Substitutions in a minibinder against a TIGR02646 family protein

The target is a TIGR02646 family protein from Pseudomonadota, possibly a single domain of it. Its site combines a helical surface, bearing both hydrophobic and charged side chains, with neighbouring loops. All structures and binding outcomes described here come from computation, and none has been measured.

Target sequence: MIKVERPKGSTPKGLVRKGLAELKKHRDLDPKDRKFKAYSDDPVKEKLAELFGRKCMFCESLLAGSQPGDVEHYRPKGKVVICPKTKDAPAQHAAGYYWLAAKWPNLLLSCADCNRPRTQDDCDGNARVIGKANFFPLADETKRASGPWFVLREEPLLLNPCIDDPADHLVFLDDGRVQARLIDGAPSRKGEASIYYLGLARAELLQMRARHARMVRAAIRHTVDALEEHRDPGADLEDLVAFLDPKEAYVGFSRMLINKYMGKYIAALNLPV

Starting minibinder, 64 residues: MELEEFLPYKPKYMAILRKELPKLDDEQIDYFLAMIFWVSEDMDQFKELFEDYVEEKKKELAAQ

Folding the sequences together gives this model.
């Protein structure tokens, strides 16, 4: 996950009009009967891919024909599941953020595994039900908005790459494992919640990042060796620059590896880390 | 447009809606205003949508 900028005026054509038409219909409906379609129009997903790359905005896995990705609501549109404080307390539900269903800043491009709850293995091989789904944790659940005018006092725990800098909350290990960054000796609450609810420690994702790290380390090694031998690093340097393209896979992890192992060459080559 | 930036203007637009749409109660005009605010990207777009949808709603109510 990397920090990205959503350009002003980038809203897909027709999203405002279709979103407003939906809200006009929802006024007289029970929350369970509300239908949301404006966000799923092809121009919305295509605009997200144009701006941020054809990858998951959370885990940065590339999206392809077998995994085309989905438009994800940062704040869930339909309902919110609130985790009980104790295992013996019943799960609670809140009404979804229906007024944000077509709000452009609330829309992200996400892979299936980050977006939907599924049984998945974590990095330790334990089967868990992992996914963002209808979970939207707050620092203080008593501040959850009761309606459209009350969102300001919320403190969300899930990272939004358009708002937060994920590098302040997440750290990668050399093998591609992810951990919450320490802030004043304690794990970032946003980092922990994001790893847990987005499943960023899942086994498949660890395998993909580990494979990616081998390619990045090879390009680092060849570039450093060429520079120390006063040779042109050629294609190996081009590969490093390509790994740092904000639309590429696992850029947050590539930045960490390059920052760790390139040393003085980062400034000398003006690498965009 | 940020909610914090809009909230100072909410009473003004509620008052306009009460005057222009007298057949609607406060809950209905509050929803109407929230709907227009949240789809809008900036104040200029909000004002345009507000004018358009107030006129549309007036015509709808007049046809009942």
């Amino acid at each position: 996950m990397i920090k990205v900028e959503r350009p002003k005026g980038s809203t897909p054509k027709g999203l405002v009009r279709k979103g407003l038409a939906e809200l006009k219909k929802h006024r007289d409906l029970d929350p369970k009967d509300r239908k949301f379609k404006a966000y799923s129009d092809d121009p919305v997903k295509e605009k997200l891919a144009e701006l941020f790359g054809r990858k998951c905005m959370f885990c940065e896995s590339l999206l392809a024909g077998s995994q085309p990705g989905d438009v994800e609501h940062y704040r869930p549109k339909g309902k919110v599941v609130i985790c009980p404080k104790t295992k013996d307390a019943p799960a609670q539900h809140a009404a979804g953020y229906y007024w944000l269903a077509a709000k452009w800043p609330n829309l992200l491009l996400s892979c299936a595994d980050c977006n939907r709850p599924r049984t998945q293995d974590d990095c330790d091989g334990n089967a868990r039900v992992i996914g963002k789904a209808n979970f939207f944790p707050l620092a203080d659940e008593t501040k959850r908005a009761s309606g459209p005018w009350f969102v300001l006092r919320e403190e969300p725990l899930l990272l939004n790459p358009c708002i937060d800098d994920p590098a302040d909350h997440l750290v990668f290990l050399d093998d591609g494992r992810v951990q919450a960054r320490l802030i004043d000796g304690a794990p970032s609450r946003k980092g922990e919640a994001s790893i847990y609810y987005l499943g960023l420690a899942r086994a498949e994702l660890l395998q993909m990042r580990a494979r990616h790290a081998r390619m990045v380390r090879a390009a680092i090694r060849h570039t450093v060796d060429a520079l120390e031998e006063h040779r042109d690093p050629g294609a190996d340097l081009e590969d490093l620059v390509a790994f740092l393209d904000p639309k590429e896979a696992y850029v947050g992890f590539s930045r960490m590896l390059i920052n760790k192992y390139m040393g003085k060459y980062i400034a000398a080559l003006n690498l965009p880390v | 447009m940020e909610l914090e930036e809009f909230l100072p203007y909410k009473p003004k637009y509620m008052a306009i809606l009460r005057k222009e749409l007298p057949k609607l109660d406060d809950e209905q005009i509050d929803y109407f205003l929230a709907m227009i605010f949240w789809v809008s990207e900036d104040m200029d777009q909000f004002k345009e949508l507000f004018e358009d949808y107030v006129e549309e709603k007036k015509k709808e109510l007049a046809a009942q």

The binder initially meets the site mostly through its second helix. Each trial alters the baseline, meaning the best design so far, and all substitutions are in the binder.

Trial 1 makes A34G/E41P. In helix 2, A34 rests against target P148 and W149, while E41, in the following loop, hydrogen-bonds to target T11. Predicted affinity falls sharply, and the variant cannot be placed reliably. Glycine may weaken the helix and its packing, and proline cannot supply the glutamate's hydrogen bond, so either could be responsible.

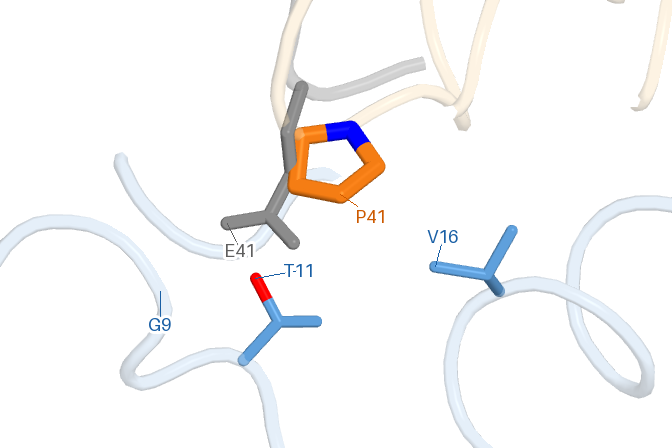
E41P beside target G9, T11 and V16, with the old side chain gray, the new one orange and target residues blue. Here and below, any dashes link polar atoms that lie close in one sampled model; some don't hold up in repeat predictions, and the text doesn't count them.

Trial 2, A34S/M35Y, changes the same alanine and its neighbour M35, which lies against target L20, L23 and K24. The variant is a much poorer predicted binder, with no dependable binding mode. A hydroxyl at 34 or a rigid ring at 35 may suit this largely nonpolar surface badly.

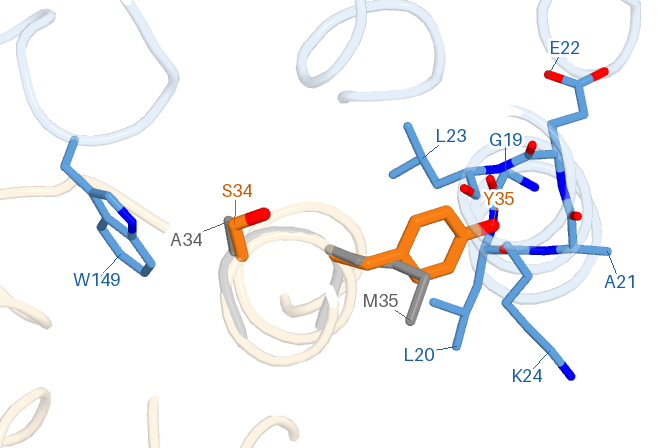
A34S/M35Y overlaid on the baseline pose, with target L20, L23, K24 and W149.

Trial 3 introduces F6S/E41T. F6, in helix 1, contacts target W149, and E41 bonds to target T11. Computed binding drops steeply, leaving the pose uncertain. Serine probably cannot cover the tryptophan as phenylalanine does, and threonine may be too short to reach T11.

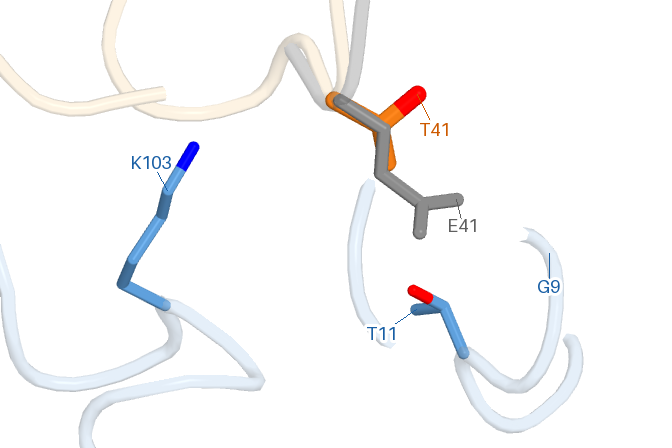
E41T overlaid on the baseline pose, with target G9, T11 and K103.

Trial 4 makes Y13F/E27D, in helices 1 and 2, where neither residue touches the target consistently. The variant is predicted to bind better and becomes the baseline. The new residues also lack lasting contacts, although binder F32 now meets target R27 and binder Y53 leaves target L20. These contacts offer no clear explanation for the gain.

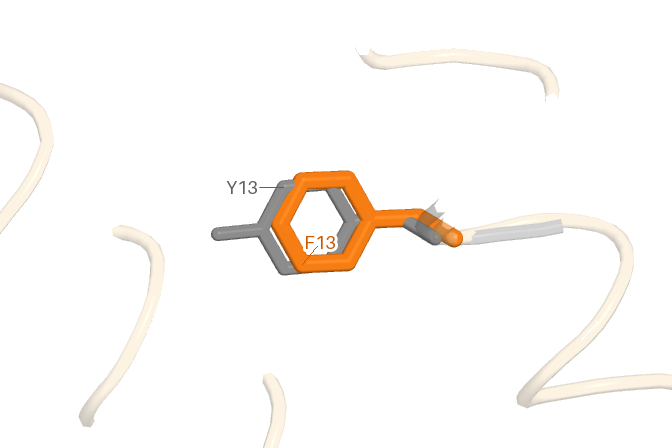
Y13F, with no target residue near enough to draw.

Trial 5, F6T/D30Y, alters residues that both lie against target W149, with D30 of helix 2 also hydrogen-bonding to it. Predicted affinity falls a long way, and no reliable complex emerges. Disrupted packing or hydrogen bonding around the tryptophan is a plausible cause.

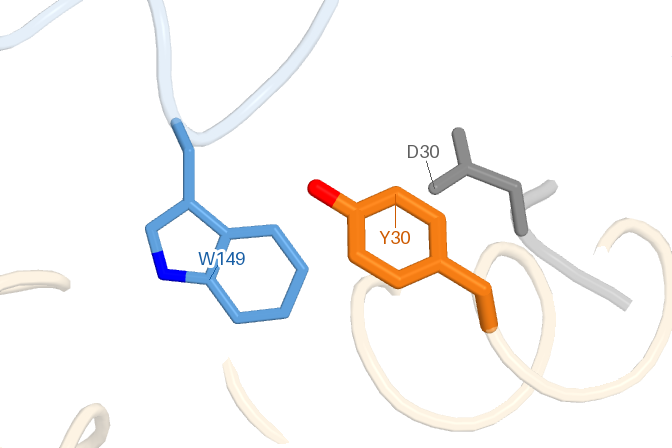
D30Y beside target W149.

Trial 6 tests Q28R/D52E. Q28, in helix 2, has no regular partner, whereas D52, in helix 3, forms a salt bridge with target R17. Computed binding goes up, and both substitutions are kept. Binder R28 pairs with target D28, despite the like charge of target R27 nearby, and E52 preserves the bridge to R17. Binder L49 gains contact with target L20, while binder Y53 leaves target K24 and binder K57 no longer sits near target R27. Better charge pairing may account for the improvement.

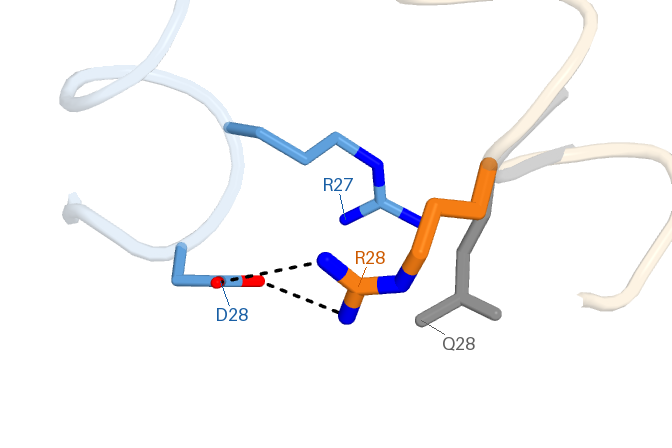
Q28R beside target R27 and D28.

Trial 7 makes K12Y/M35A. K12, in helix 1, makes no lasting target contact, and M35 in this baseline reaches target L23, Y98, W99 and P148. The result is a better predicted binder and the next baseline. Y12 stays off the interface, A35 touches only L23, and binder W38 loses contact with target V151. A smaller residue at 35 may let the helix settle more easily, though Y12 could contribute indirectly.

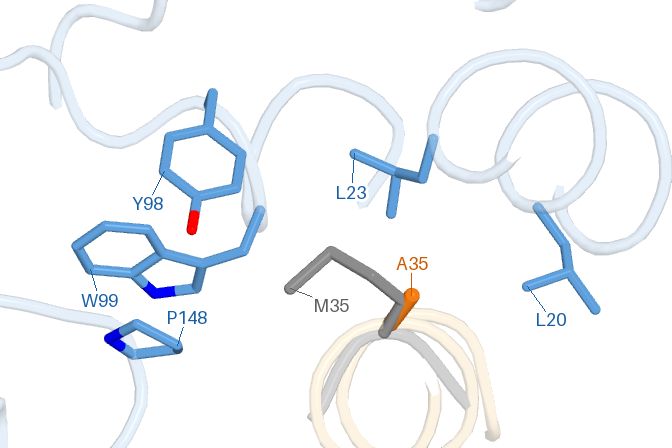
M35A among target L20, L23, Y98, W99 and P148.

Trial 8, A34T/A35Y, replaces the alanine facing target P148 and W149 and the one facing target L23. The variant is predicted to bind far worse and has no well-defined placement. As in trial 2, larger side chains here probably crowd the approach of helix 2.

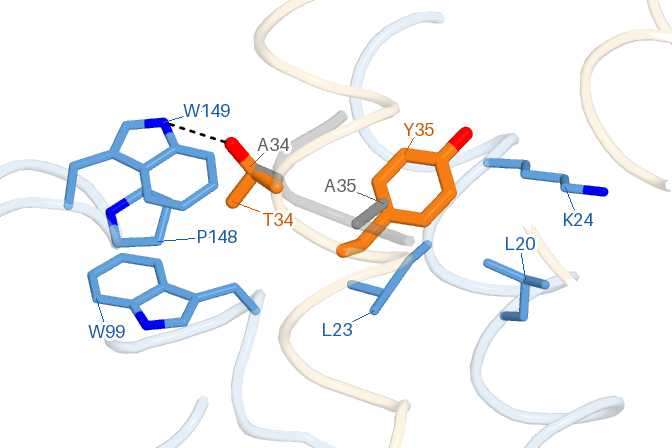
A34T/A35Y with target L20, L23, K24, W99, P148 and W149.

Trial 9 introduces E4L/W38M. E4, in helix 1, touches target L152. W38, in helix 2, sits against target W99 and L100, hydrogen-bonds to the backbone of target P148, and bonds through its own backbone to target K103. Computed binding goes down sharply. L4 still meets L152, and M38 retains W99 and K103 but loses L100 and the P148 bond. Binder F32 also parts from target R27, and binder S40 from K103. The missing indole, which offers both a broad surface and a hydrogen-bond donor, is the likelier cause.

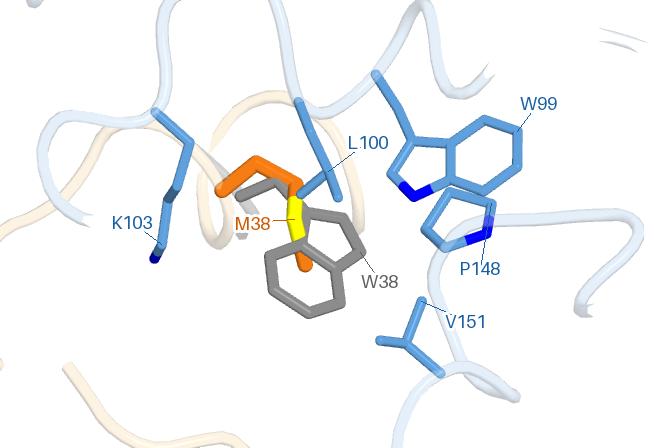
W38M among target W99, L100, K103, P148 and V151.

Trial 10 makes V39W/S40W at the end of helix 2. V39 contacts target V16 and L20, and the backbone of loop residue S40 bonds to target K103. Predicted affinity falls greatly, with no trustworthy pose. There may be too little room for adjacent tryptophans.

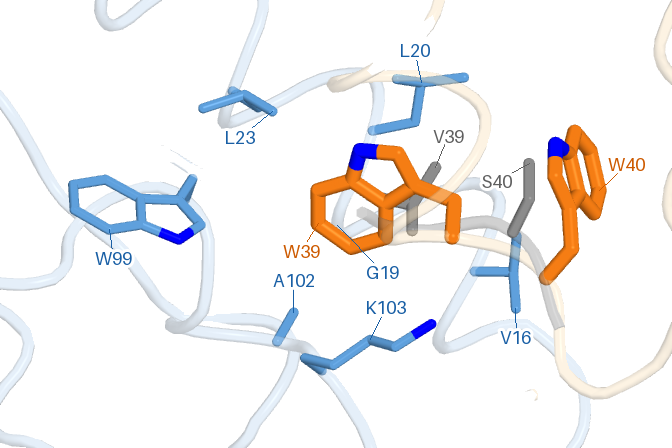
V39W/S40W with target V16, L20, L23, W99 and K103.

Trial 11, R28V/A35K, changes the arginine paired with target D28 and the alanine against target L23. This is a far poorer predicted binder whose position on the target is unresolved. Valine cannot form a salt bridge, and lysine probably brings unwelcome length and charge to a hydrophobic patch.

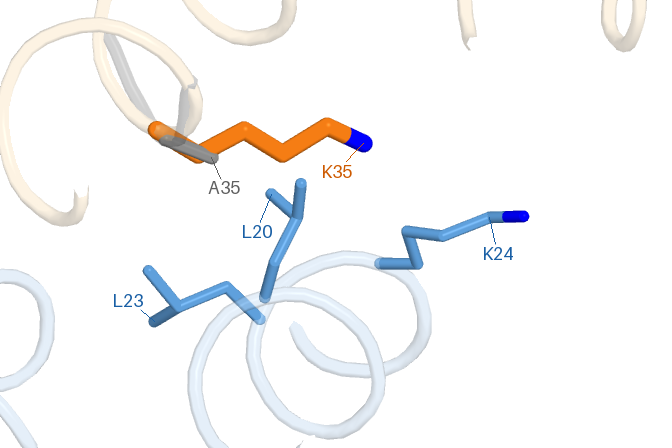
A35K beside target L20, L23 and K24.

Trial 12 tests A35M/E55K. A35 touches target L23, while E55, in helix 3, has no consistent partner. Computed binding goes down. M35 again reaches target L23, Y98, W99 and P148, binder W38 regains target V151, and K55 finds no stable contact. Together with trial 7, this suggests that alanine fits better despite touching less, although neither trial changes position 35 alone.

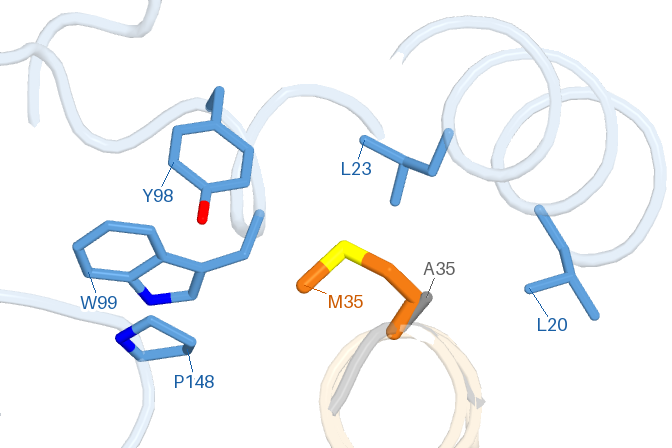
A35M among target L20, L23, Y98, W99 and P148.

Trial 13 makes R28D/E52D, at residues bridging to target D28 and R17 respectively. Predicted affinity is essentially unchanged, and the baseline stays. The binder's new D28 pairs with target R27, and D52 keeps R17. Binder W38 and Y53 pick up target V151 and K24 respectively. With opposite charges side by side, the target appears able to accommodate either charge at binder position 28.

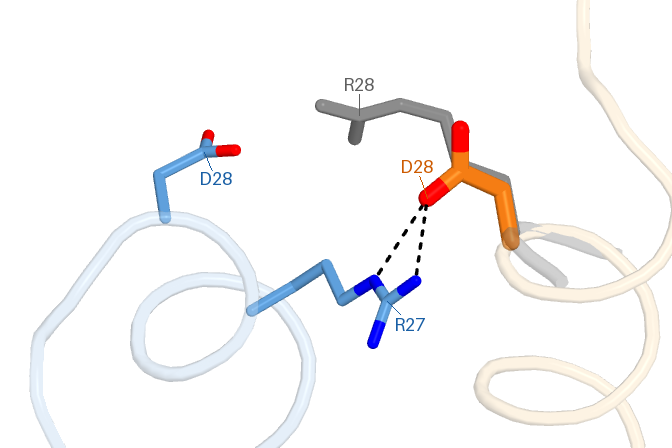
Binder R28D beside target R27 and D28.

Trial 14, F6M/W38L, replaces the phenylalanine on target W149 and the tryptophan that engages target W99, L100, K103 and P148. The variant is predicted to bind much worse. M6 keeps W149, and L38 keeps all but the P148 hydrogen bond. Binder M1, L3 and L7 gain contacts, but binder L33 and F37 leave W149 and binder F32 leaves target R27. The P148 bond is also lost in trial 9, suggesting that it helps seat helix 2.

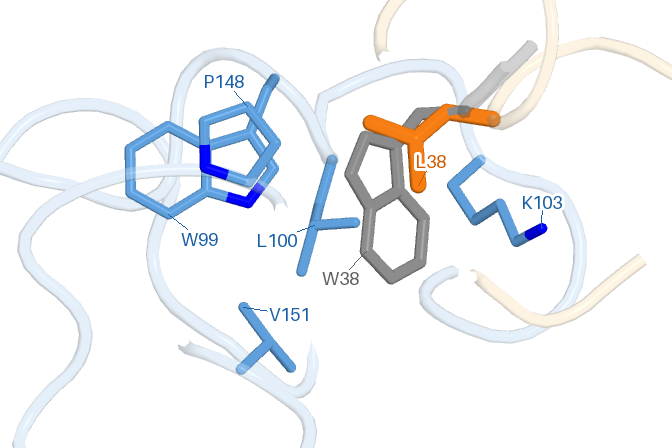
W38L among target W99, L100, K103, P148 and V151.

Trial 15 introduces S40Q/L49D. S40 bonds through its backbone to target K103, and L49, in helix 3, lies against target L20. Computed binding declines steeply. Q40 preserves the backbone bond, but D49 has no lasting contact. Binder I36 also leaves L20, binder F32 leaves target R27, and binder E41 shifts its packing from target T11 to G9. Placing a carboxylate near the hydrophobic L20 is probably the larger problem.

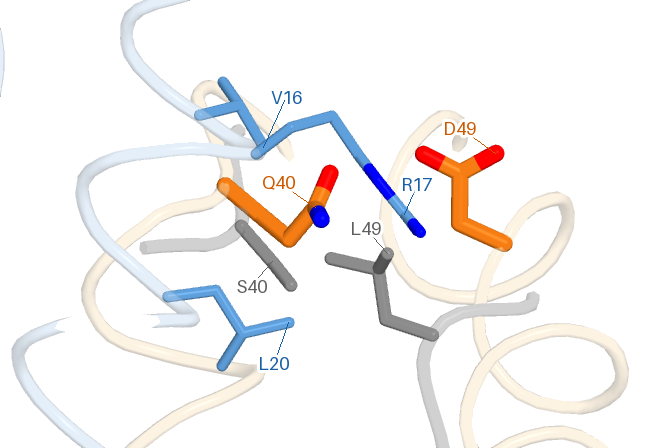
S40Q/L49D with target V16, R17 and L20.

Trial 16, R28Q/A35M, restores the starting residues at positions now contacting target D28 and L23 respectively. Predicted affinity falls sharply. Q28 touches target R27 without a salt bridge, and M35 lies across target L20, L23 and K24. Binder Y53 gains K24, but binder F32 loses K24 and R27, and binder I36 loses L20. Methionine may displace these neighbours, compounding the loss of the charge pair.

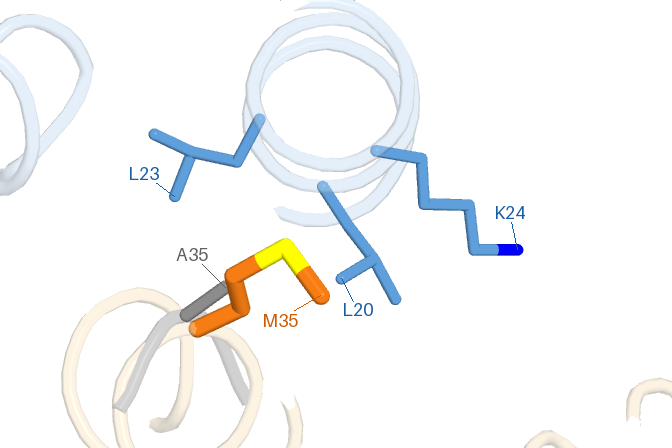
A35M beside target L20, L23 and K24.

The best design overall comes from trial 7 and carries K12Y/Y13F/E27D/Q28R/M35A/D52E. It is a far better predicted binder than the start, with a confidently modelled interface.

Final sequence: MELEEFLPYKPYFMAILRKELPKLDDDRIDYFLAAIFWVSEDMDQFKELFEEYVEEKKKELAAQ

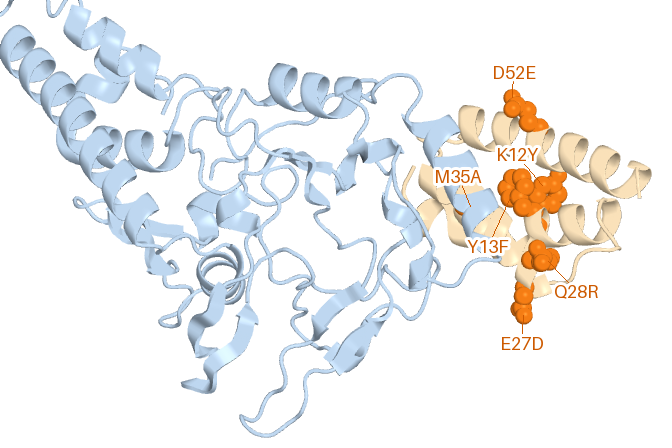
The final complex, with the target pale blue, the binder pale orange and side chains that differ from the start as orange spheres.

Because the substitutions came in pairs, preferences at single positions remain inferences. The predictions favor an interface carried by binder helix 2, with tryptophan at 38 to cover target W99 and L100 and bond to P148, and small alanines at 34 and 35. Binder F6, D30, L33 and F37 surround target W149, binder Y31 and F32 lie along the target helix near R27, and the nonpolar binder residues I36, V39 and L49 cover target L20. Around this core, the predictions favor a residue of either charge at binder position 28 and acidic residues at 48, 52 and 56, facing target R17 and K24. They disfavor glycine or larger residues at 34, bulk at 35, 39 and 40, small polar residues at 6, charge at 49, and aliphatic replacements for the tryptophan at 38.